# Side-chain edits to a minibinder against a YCII-related protein

The binder covered a largely helical surface of a YCII-related domain-containing protein from Sordariomycetes, where proline and aromatic rings lay among polar and charged side chains, next to a short loop. All structures and outcomes came from a structure prediction model's assessment of each interface, and none was measured.

Target sequence: MATAPRSYEFVLVIPDKPGPEVRAKRLEVRPYHFSDMNPSLKDGWLKMGGGLLNEIPEDDNDANTYDFAGSIMVLVAESKEDAINKIKDDIYVRAGVWDLEKAQVYPFKKGFRFP

Starting binder, 94 residues: MTLKEELLELGKNSKARAELVKAIRKDMAKIDYILPDSLPKDPSKYSKSNFNDLVSMYDYEIKKGKVSKKPVAAIEKLVAKLIKSGLGGKSDEQ

Here is the predicted structure of the unmutated complex.
Amino acid sequence: MATAPRSYEFVLVIPDKPGPEVRAKRLEVRPYHFSDMNPSLKDGWLKMGGGLLNEIPEDDNDANTYDFAGSIMVLVAESKEDAINKIKDDIYVRAGVWDLEKAQVYPFKKGFRFP
Amino acid sequence: MTLKEELLELGKNSKARAELVKAIRKDMAKIDYILPDSLPKDPSKYSKSNFNDLVSMYDYEIKKGKVSKKPVAAIEKLVAKLIKSGLGGKSDEQ
Repeated sequence: MATAPRSYEFVLVIPDKPGPEVRAKRLEVRPYHFSDMNPSLKDGWLKMGGGLLNEIPEDDNDANTYDFAGSIMVLVAESKEDAINKIKDDIYVRAGVWDLEKAQVYPFKKGFRFP
Repeated sequence: MTLKEELLELGKNSKARAELVKAIRKDMAKIDYILPDSLPKDPSKYSKSNFNDLVSMYDYEIKKGKVSKKPVAAIEKLVAKLIKSGLGGKSDEQ
């Protein structure tokens, strides 16, 4: 039985492209990435975003020293394709930071959420 | 010298940094900007790296025209005040 389009939460695990030049680019455009995400947060469809790290950092007060592996995003979309479409124009994509071809996208059923 | 450069220089001093954080966060709140959770809530807890991030976000919103001239002028007055008081320019972190 056909129904109206459904919205659902999706988790995206988006690896960075390899290399020190990519890491430098990520750090360079990071403030612009935060700025570009604000409408999505205000509209309510972006639920969580963060950097994934290869290792626990020794100095957790300086993002310039983090060994970034990529990003995690939790967002509301109508399909896996729609979830990708919502982030495909992000500065991290346009600047060559995110490797979208390797992104893992799953519908996400929230279990626990703490403050 | 640009406003961003002046802010970063003054922000080497932790007391000047805290005052600037308070003022910048107020301007960002006026435009309904949602700051990332990685930034401290307490202005006195901002590291130099936290401050650099906040200043870069603020500078970008100014360049996009999202922050009007009156709030920016108020920040410029605070910068001038801090320079006169001798709080800025030298790192005092542990």

The binder's third helix lay along target Arg30 to Ser35, while the loop before it reached target Asn38, Leu41 and Lys42. Each mutant was built from and compared with the template, the best design at that point.

## Ser56Ala

Binder Ser56, in helix 3, rested against target Pro31. Predicted binding was stronger with alanine, and the edit was kept. Ala56 still met Pro31, while binder Tyr60 gained a hydrogen bond to target Asp36 and binder Ser49 lost one to target Asp62. A helix-favoring methyl group probably suited the nonpolar proline ring.

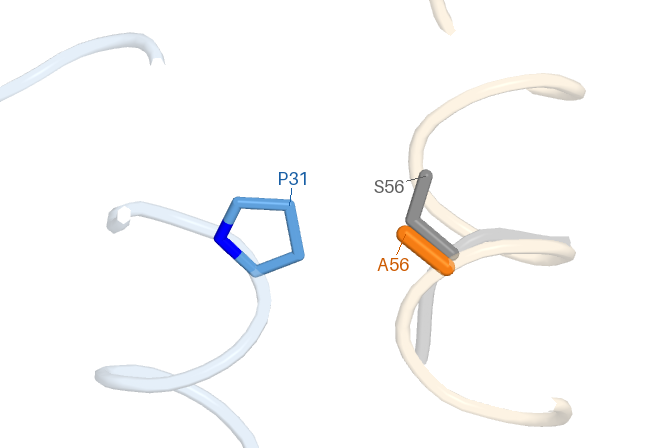
Ser56Ala beside target Pro31, with the old side chain gray, the new one orange and the target blue. Dashes in these pictures mark polar contacts in a single prediction; a bond that most other predictions lack is treated as absent in the text.

## Met57Trp

Binder Met57 lay against target Pro31 and Phe34. The calculation disfavored tryptophan, leaving the template unchanged. Trp57 reached the same partners, and binder Ser49 regained its bond to target Asp62, so the contacts did not explain the result. The rigid ring may have fitted less well than flexible methionine.

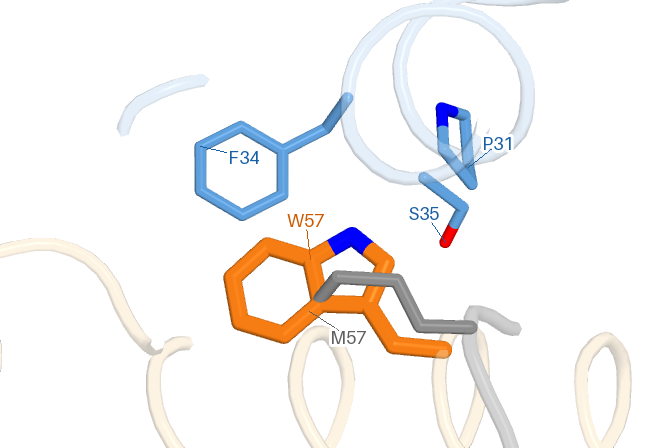
Met57Trp with target Pro31, Phe34 and Ser35.

## Ser47Thr + Tyr60Arg + Lys64Phe

Binder Ser47 hydrogen-bonded to the backbone of target Asn61. Binder Tyr60 engaged target Tyr32, Ser35 and Asp36, the last two also grazed by binder Lys64. The predicted loss was large. Arg60 kept Tyr32 and formed a salt bridge with Asp36 but left Ser35, while Thr47 and Phe64 had no lasting partners. The new charge pair apparently could not offset these changes.

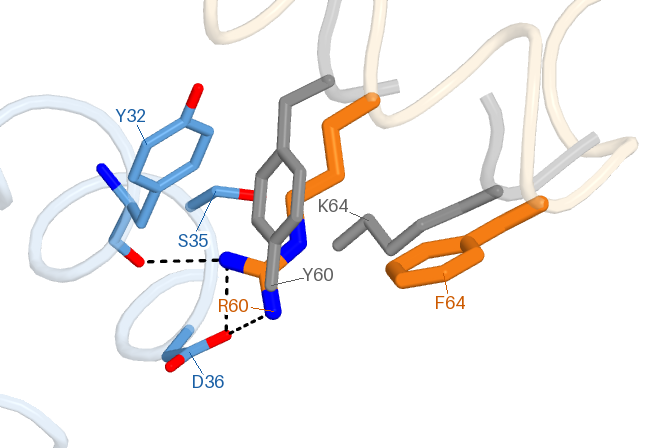
Tyr60Arg + Lys64Phe with target Tyr32, Ser35 and Asp36.

## Ile31Leu + Ser49Leu + Tyr60Trp

Binder Ile31 made a backbone hydrogen bond to target Lys42, Ser49 touched target Asp62, and Tyr60 spanned target Tyr32, Ser35 and Asp36. The mutant was far inferior by the score. Leu31 preserved its bond and Leu49 added target Asn64, but Trp60 retained only Tyr32. Losing tyrosine's hydrogen bond may have contributed.

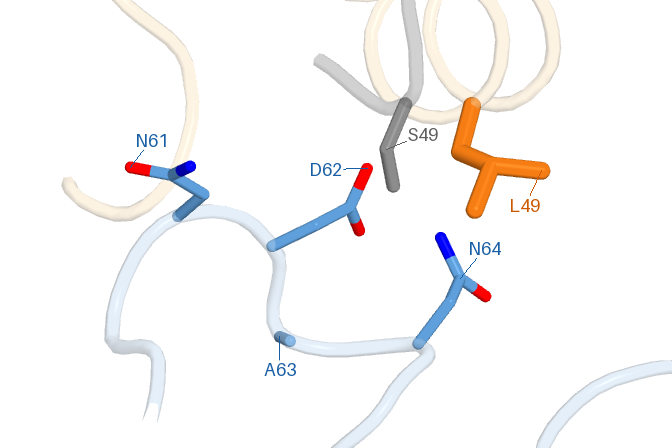
Ser49Leu beside target Asn61 to Asn64.

## Glu9Gln + Asp32Glu + Tyr33Ile

Binder Glu9, in helix 1, had no stable target partner. In the loop, Asp32 bonded through its backbone to target Lys42, and Tyr33 met target Ser35 and Asn38. The calculation favored this mutant, which became the template. Glu32 kept the bond, Ile33 touched only Asn38, and binder Tyr60 added packing against target Asp36, although binder Ile31 lost its bond to Lys42. A smaller residue at 33 may have eased the fit.

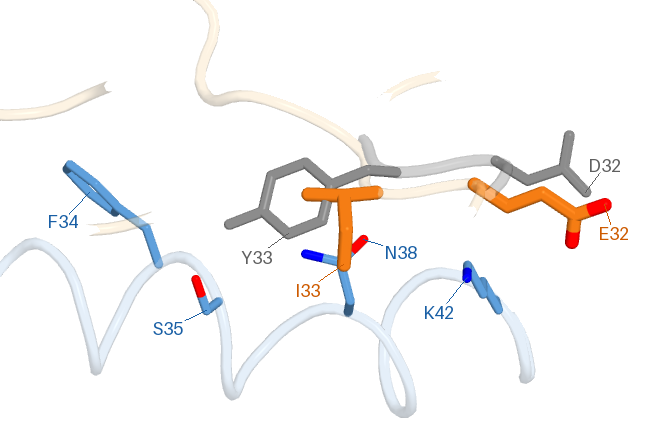
Asp32Glu + Tyr33Ile with target Phe34, Ser35, Asn38 and Lys42.

## Ser49Tyr + Ala56His + Glu61Ser

Along binder helix 3, Ser49 and Glu61 hydrogen-bonded to target Asp62 and Ser35, respectively, and Ala56 touched target Pro31. Predicted binding was far weaker. The binder could not be placed reliably, so crowding by the two new rings remained only a possible explanation.

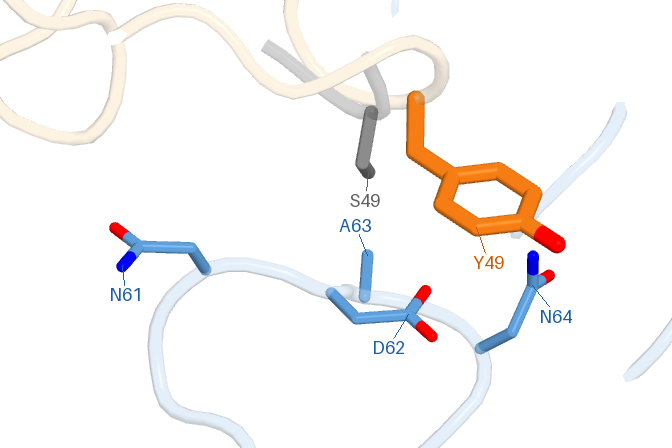
Ser49Tyr with target Asn61 to Asn64.

## Pro36Gly

Pro36, in the binder loop, sat against target Phe34. Its replacement brought a predicted loss. Gly36 made no persistent contact, suggesting that the proline ring had supplied useful nonpolar packing and perhaps stiffened the loop.

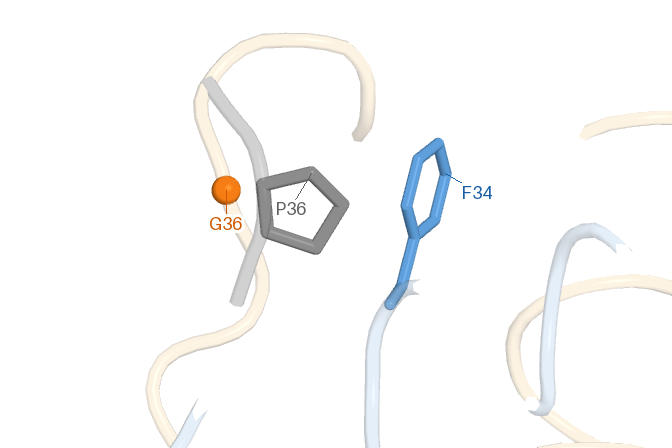
Pro36Gly beside target Phe34.

## Glu32Trp + Ile34Leu + Glu61Thr

Binder Glu32 and Ile34 made backbone bonds to target Lys42 and Asn38, respectively. Ile34 also touched target Leu41, and Glu61 bonded to target Ser35. The calculation strongly disfavored the combination. No dependable arrangement emerged, leaving the cause unresolved.

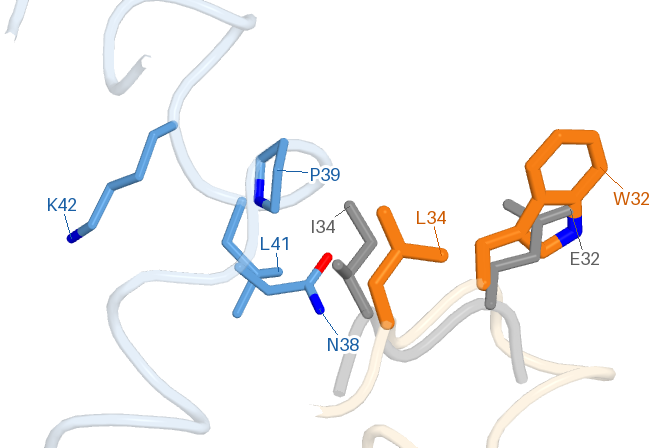
Glu32Trp + Ile34Leu with target Asn38, Pro39, Leu41 and Lys42.

## Asp53Ser + Tyr60Phe + Glu61Ser

Binder Asp53 formed a salt bridge with target Arg30, while Tyr60 and Glu61 hydrogen-bonded to target Asp36 and Ser35. A large predicted loss followed. The binder's position became uncertain, plausibly because the groups making all three polar links were removed together.

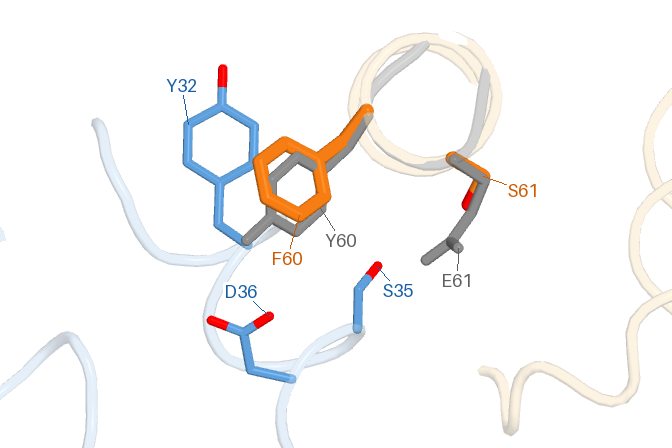
Tyr60Phe + Glu61Ser, laid onto the template's pose, with target Tyr32, Ser35 and Asp36.

## Ile33Tyr

This edit restored the original residue at binder position 33, where isoleucine touched target Asn38. Predicted binding was much weaker. Tyr33 added target Ser35 and binder Ile31 regained target Lys42, but binder Tyr60 lost its hold on target Asp36. The reversion isolated isoleucine's value in this template, where the larger ring may have disturbed the seating of helix 3.

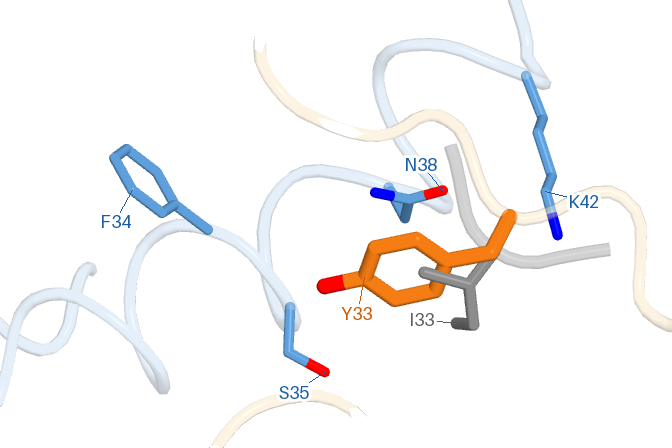
Ile33Tyr with target Phe34, Ser35, Asn38 and Lys42.

## Glu32Met + Ala56Lys + Met57Ala

Binder Glu32 bonded to target Lys42, Ala56 met target Pro31, and Met57 covered target Pro31, Phe34 and Ser35. The mutant was inferior by the score. Met32 kept the backbone bond and Lys56 added target Tyr32, but Ala57 left Phe34 and only brushed its other partners. Lost packing may have outweighed new hydrogen bonds elsewhere.

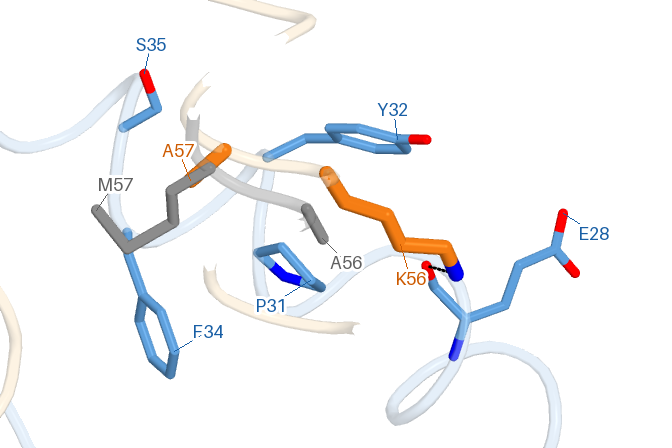
Ala56Lys + Met57Ala with target Pro31, Tyr32, Phe34 and Ser35.

## Ile31Phe + Glu32Lys + Ser38Lys

Binder Ile31 and Ser38 grazed target Lys42 and Arg30, respectively, and Glu32 held its backbone bond to Lys42. The calculation heavily disfavored this mutant. Phe31 remained marginal, Lys32 lost the bond, and Lys38 touched target Phe34 while approaching Arg30. Placing lysines near positive target residues probably introduced repulsion.

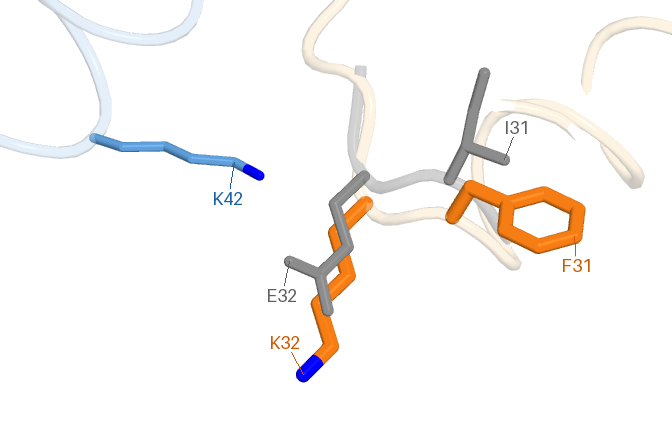
Ile31Phe + Glu32Lys beside target Lys42.

## Ile33Val + Asp53Asn + Tyr60Trp

Binder Ile33 touched target Asn38, Asp53 paired with target Arg30, and Tyr60 lay across target Tyr32, Ser35 and Asp36. The result was far inferior by the score. No trustworthy placement was found, although removing both the charge at 53 and the hydroxyl at 60 offered a plausible cause.

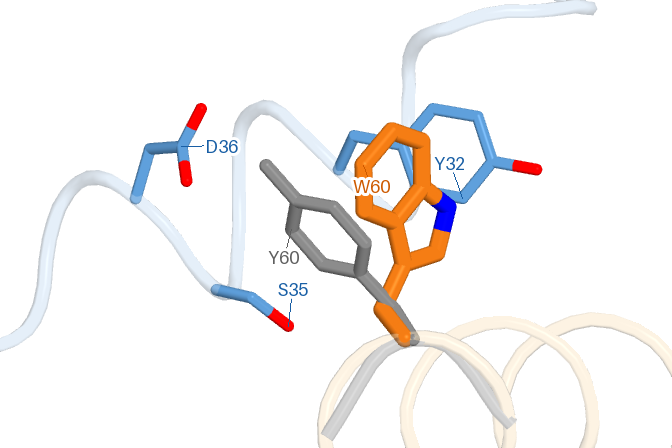
Tyr60Trp, laid onto the template's pose, with target Tyr32, Ser35 and Asp36.

## Ile34Glu + Ser38Asp + Asp53Glu

Binder Ile34 engaged target Asn38 and Leu41, while Ser38 skimmed target Arg30 and Asp53 paired with it. Predicted binding weakened sharply. Asp38 and Glu53 both formed salt bridges with Arg30, but Glu34 lost Leu41, and contacts with target Asn61 and Asp62 disappeared. Extra charge pairs seemingly could not replace these interactions.

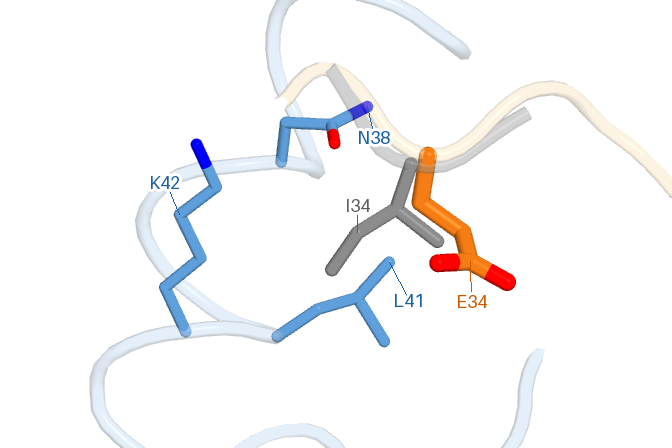
Ile34Glu with target Asn38, Leu41 and Lys42.

## Glu6Gln + Ser68Ala + Lys70Glu

Binder Glu6 in helix 1, Ser68 in a loop and Lys70 in helix 4 all lacked sustained target contacts. The mutant gave a predicted gain, and all three edits were carried forward. The new residues also lacked partners, so direct contacts offered no explanation. An effect on the binder's own fold was possible.

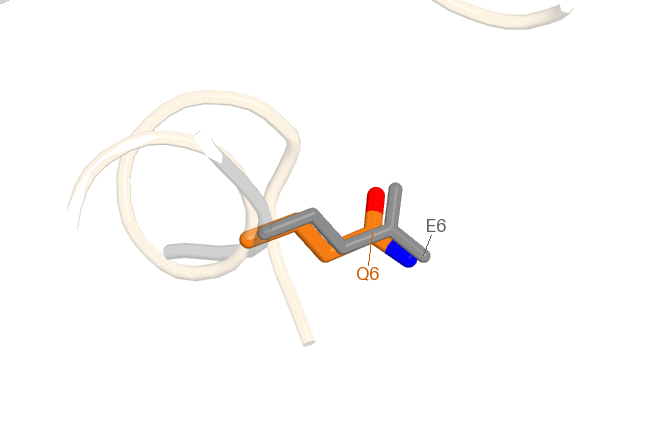
Glu6Gln, with no target residue close enough to draw.

## Lys15Ile + Val79Ala + Ser91Asp

Binder Lys15 in helix 2, Val79 in helix 4 and Ser91 near the chain's end had no lasting target partners. Predicted binding was essentially unchanged, and the template was retained. The replacements also stayed out of the interface, consistent with a neutral result.

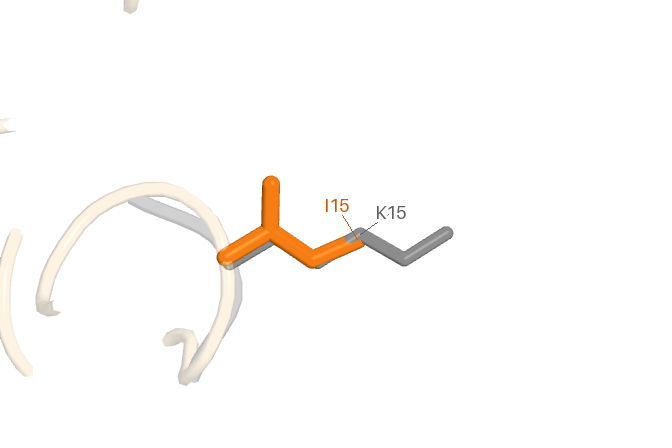
Lys15Ile, with no target residue near enough to show.

## Ile34Val + Ser47Thr + Asp53Glu

Binder Ile34 contacted target Asn38 and Leu41, Ser47 met target Asn61, and Asp53 paired with target Arg30. The calculation disfavored the mutant. Val34 kept both partners, Thr47 retained its hydrogen bond but lost its packing, and Glu53 added target Pro31 and Phe34. Binder Ser49 switched its bond from target Ala63 to Asp62, hinting at a shifted fit against the target loop.

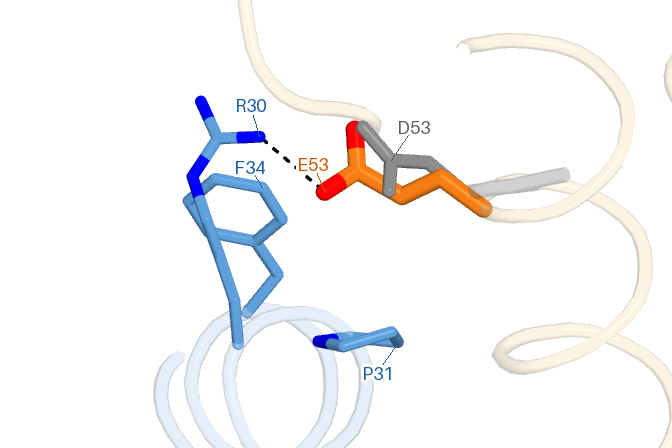
Asp53Glu with target Arg30, Pro31 and Phe34.

## The resulting design and the target's preferences

The best design combined Glu6Gln + Glu9Gln + Asp32Glu + Tyr33Ile + Ser56Ala + Ser68Ala + Lys70Glu, and its predicted binding was far stronger than that of the starting binder.

Final sequence: MTLKEQLLQLGKNSKARAELVKAIRKDMAKIEIILPDSLPKDPSKYSKSNFNDLVAMYDYEIKKGKVAKEPVAAIEKLVAKLIKSGLGGKSDEQ

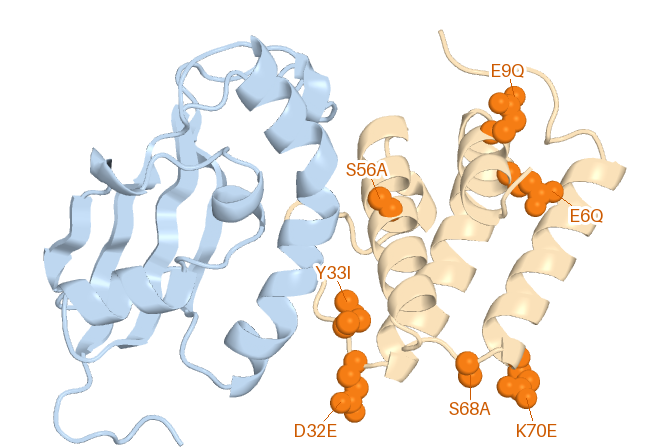
The final complex, with the target pale blue, the binder pale orange and the changed side chains as orange spheres.

In the binder loop, the predictions favored compact nonpolar side chains: Ile33 against target Asn38, Ile34 against target Leu41, and Pro36 against target Phe34. Backbone bonds joined binder positions 32 and 34 to target Lys42 and Asn38, while the small polar binder residues Ser47 and Ser49 met target Asn61 to Ala63.

On binder helix 3, they favored acidic Asp53 opposite target Arg30, small Ala56 against target Pro31, and flexible Met57 across target Pro31, Phe34 and Ser35. Binder Tyr60 supplied a ring for target Tyr32 and a hydrogen bond for target Asp36, and binder Glu61 gave target Ser35 a polar partner.

The evidence was clearest at binder positions 33, 36, 56 and 57, since the others changed only in combination. The predictions argued against tyrosine at 33, glycine at 36 and tryptophan at 57, and more tentatively against replacing Tyr60, placing positive charge near target Arg30 or Lys42, or trading nonpolar packing for additional salt bridges.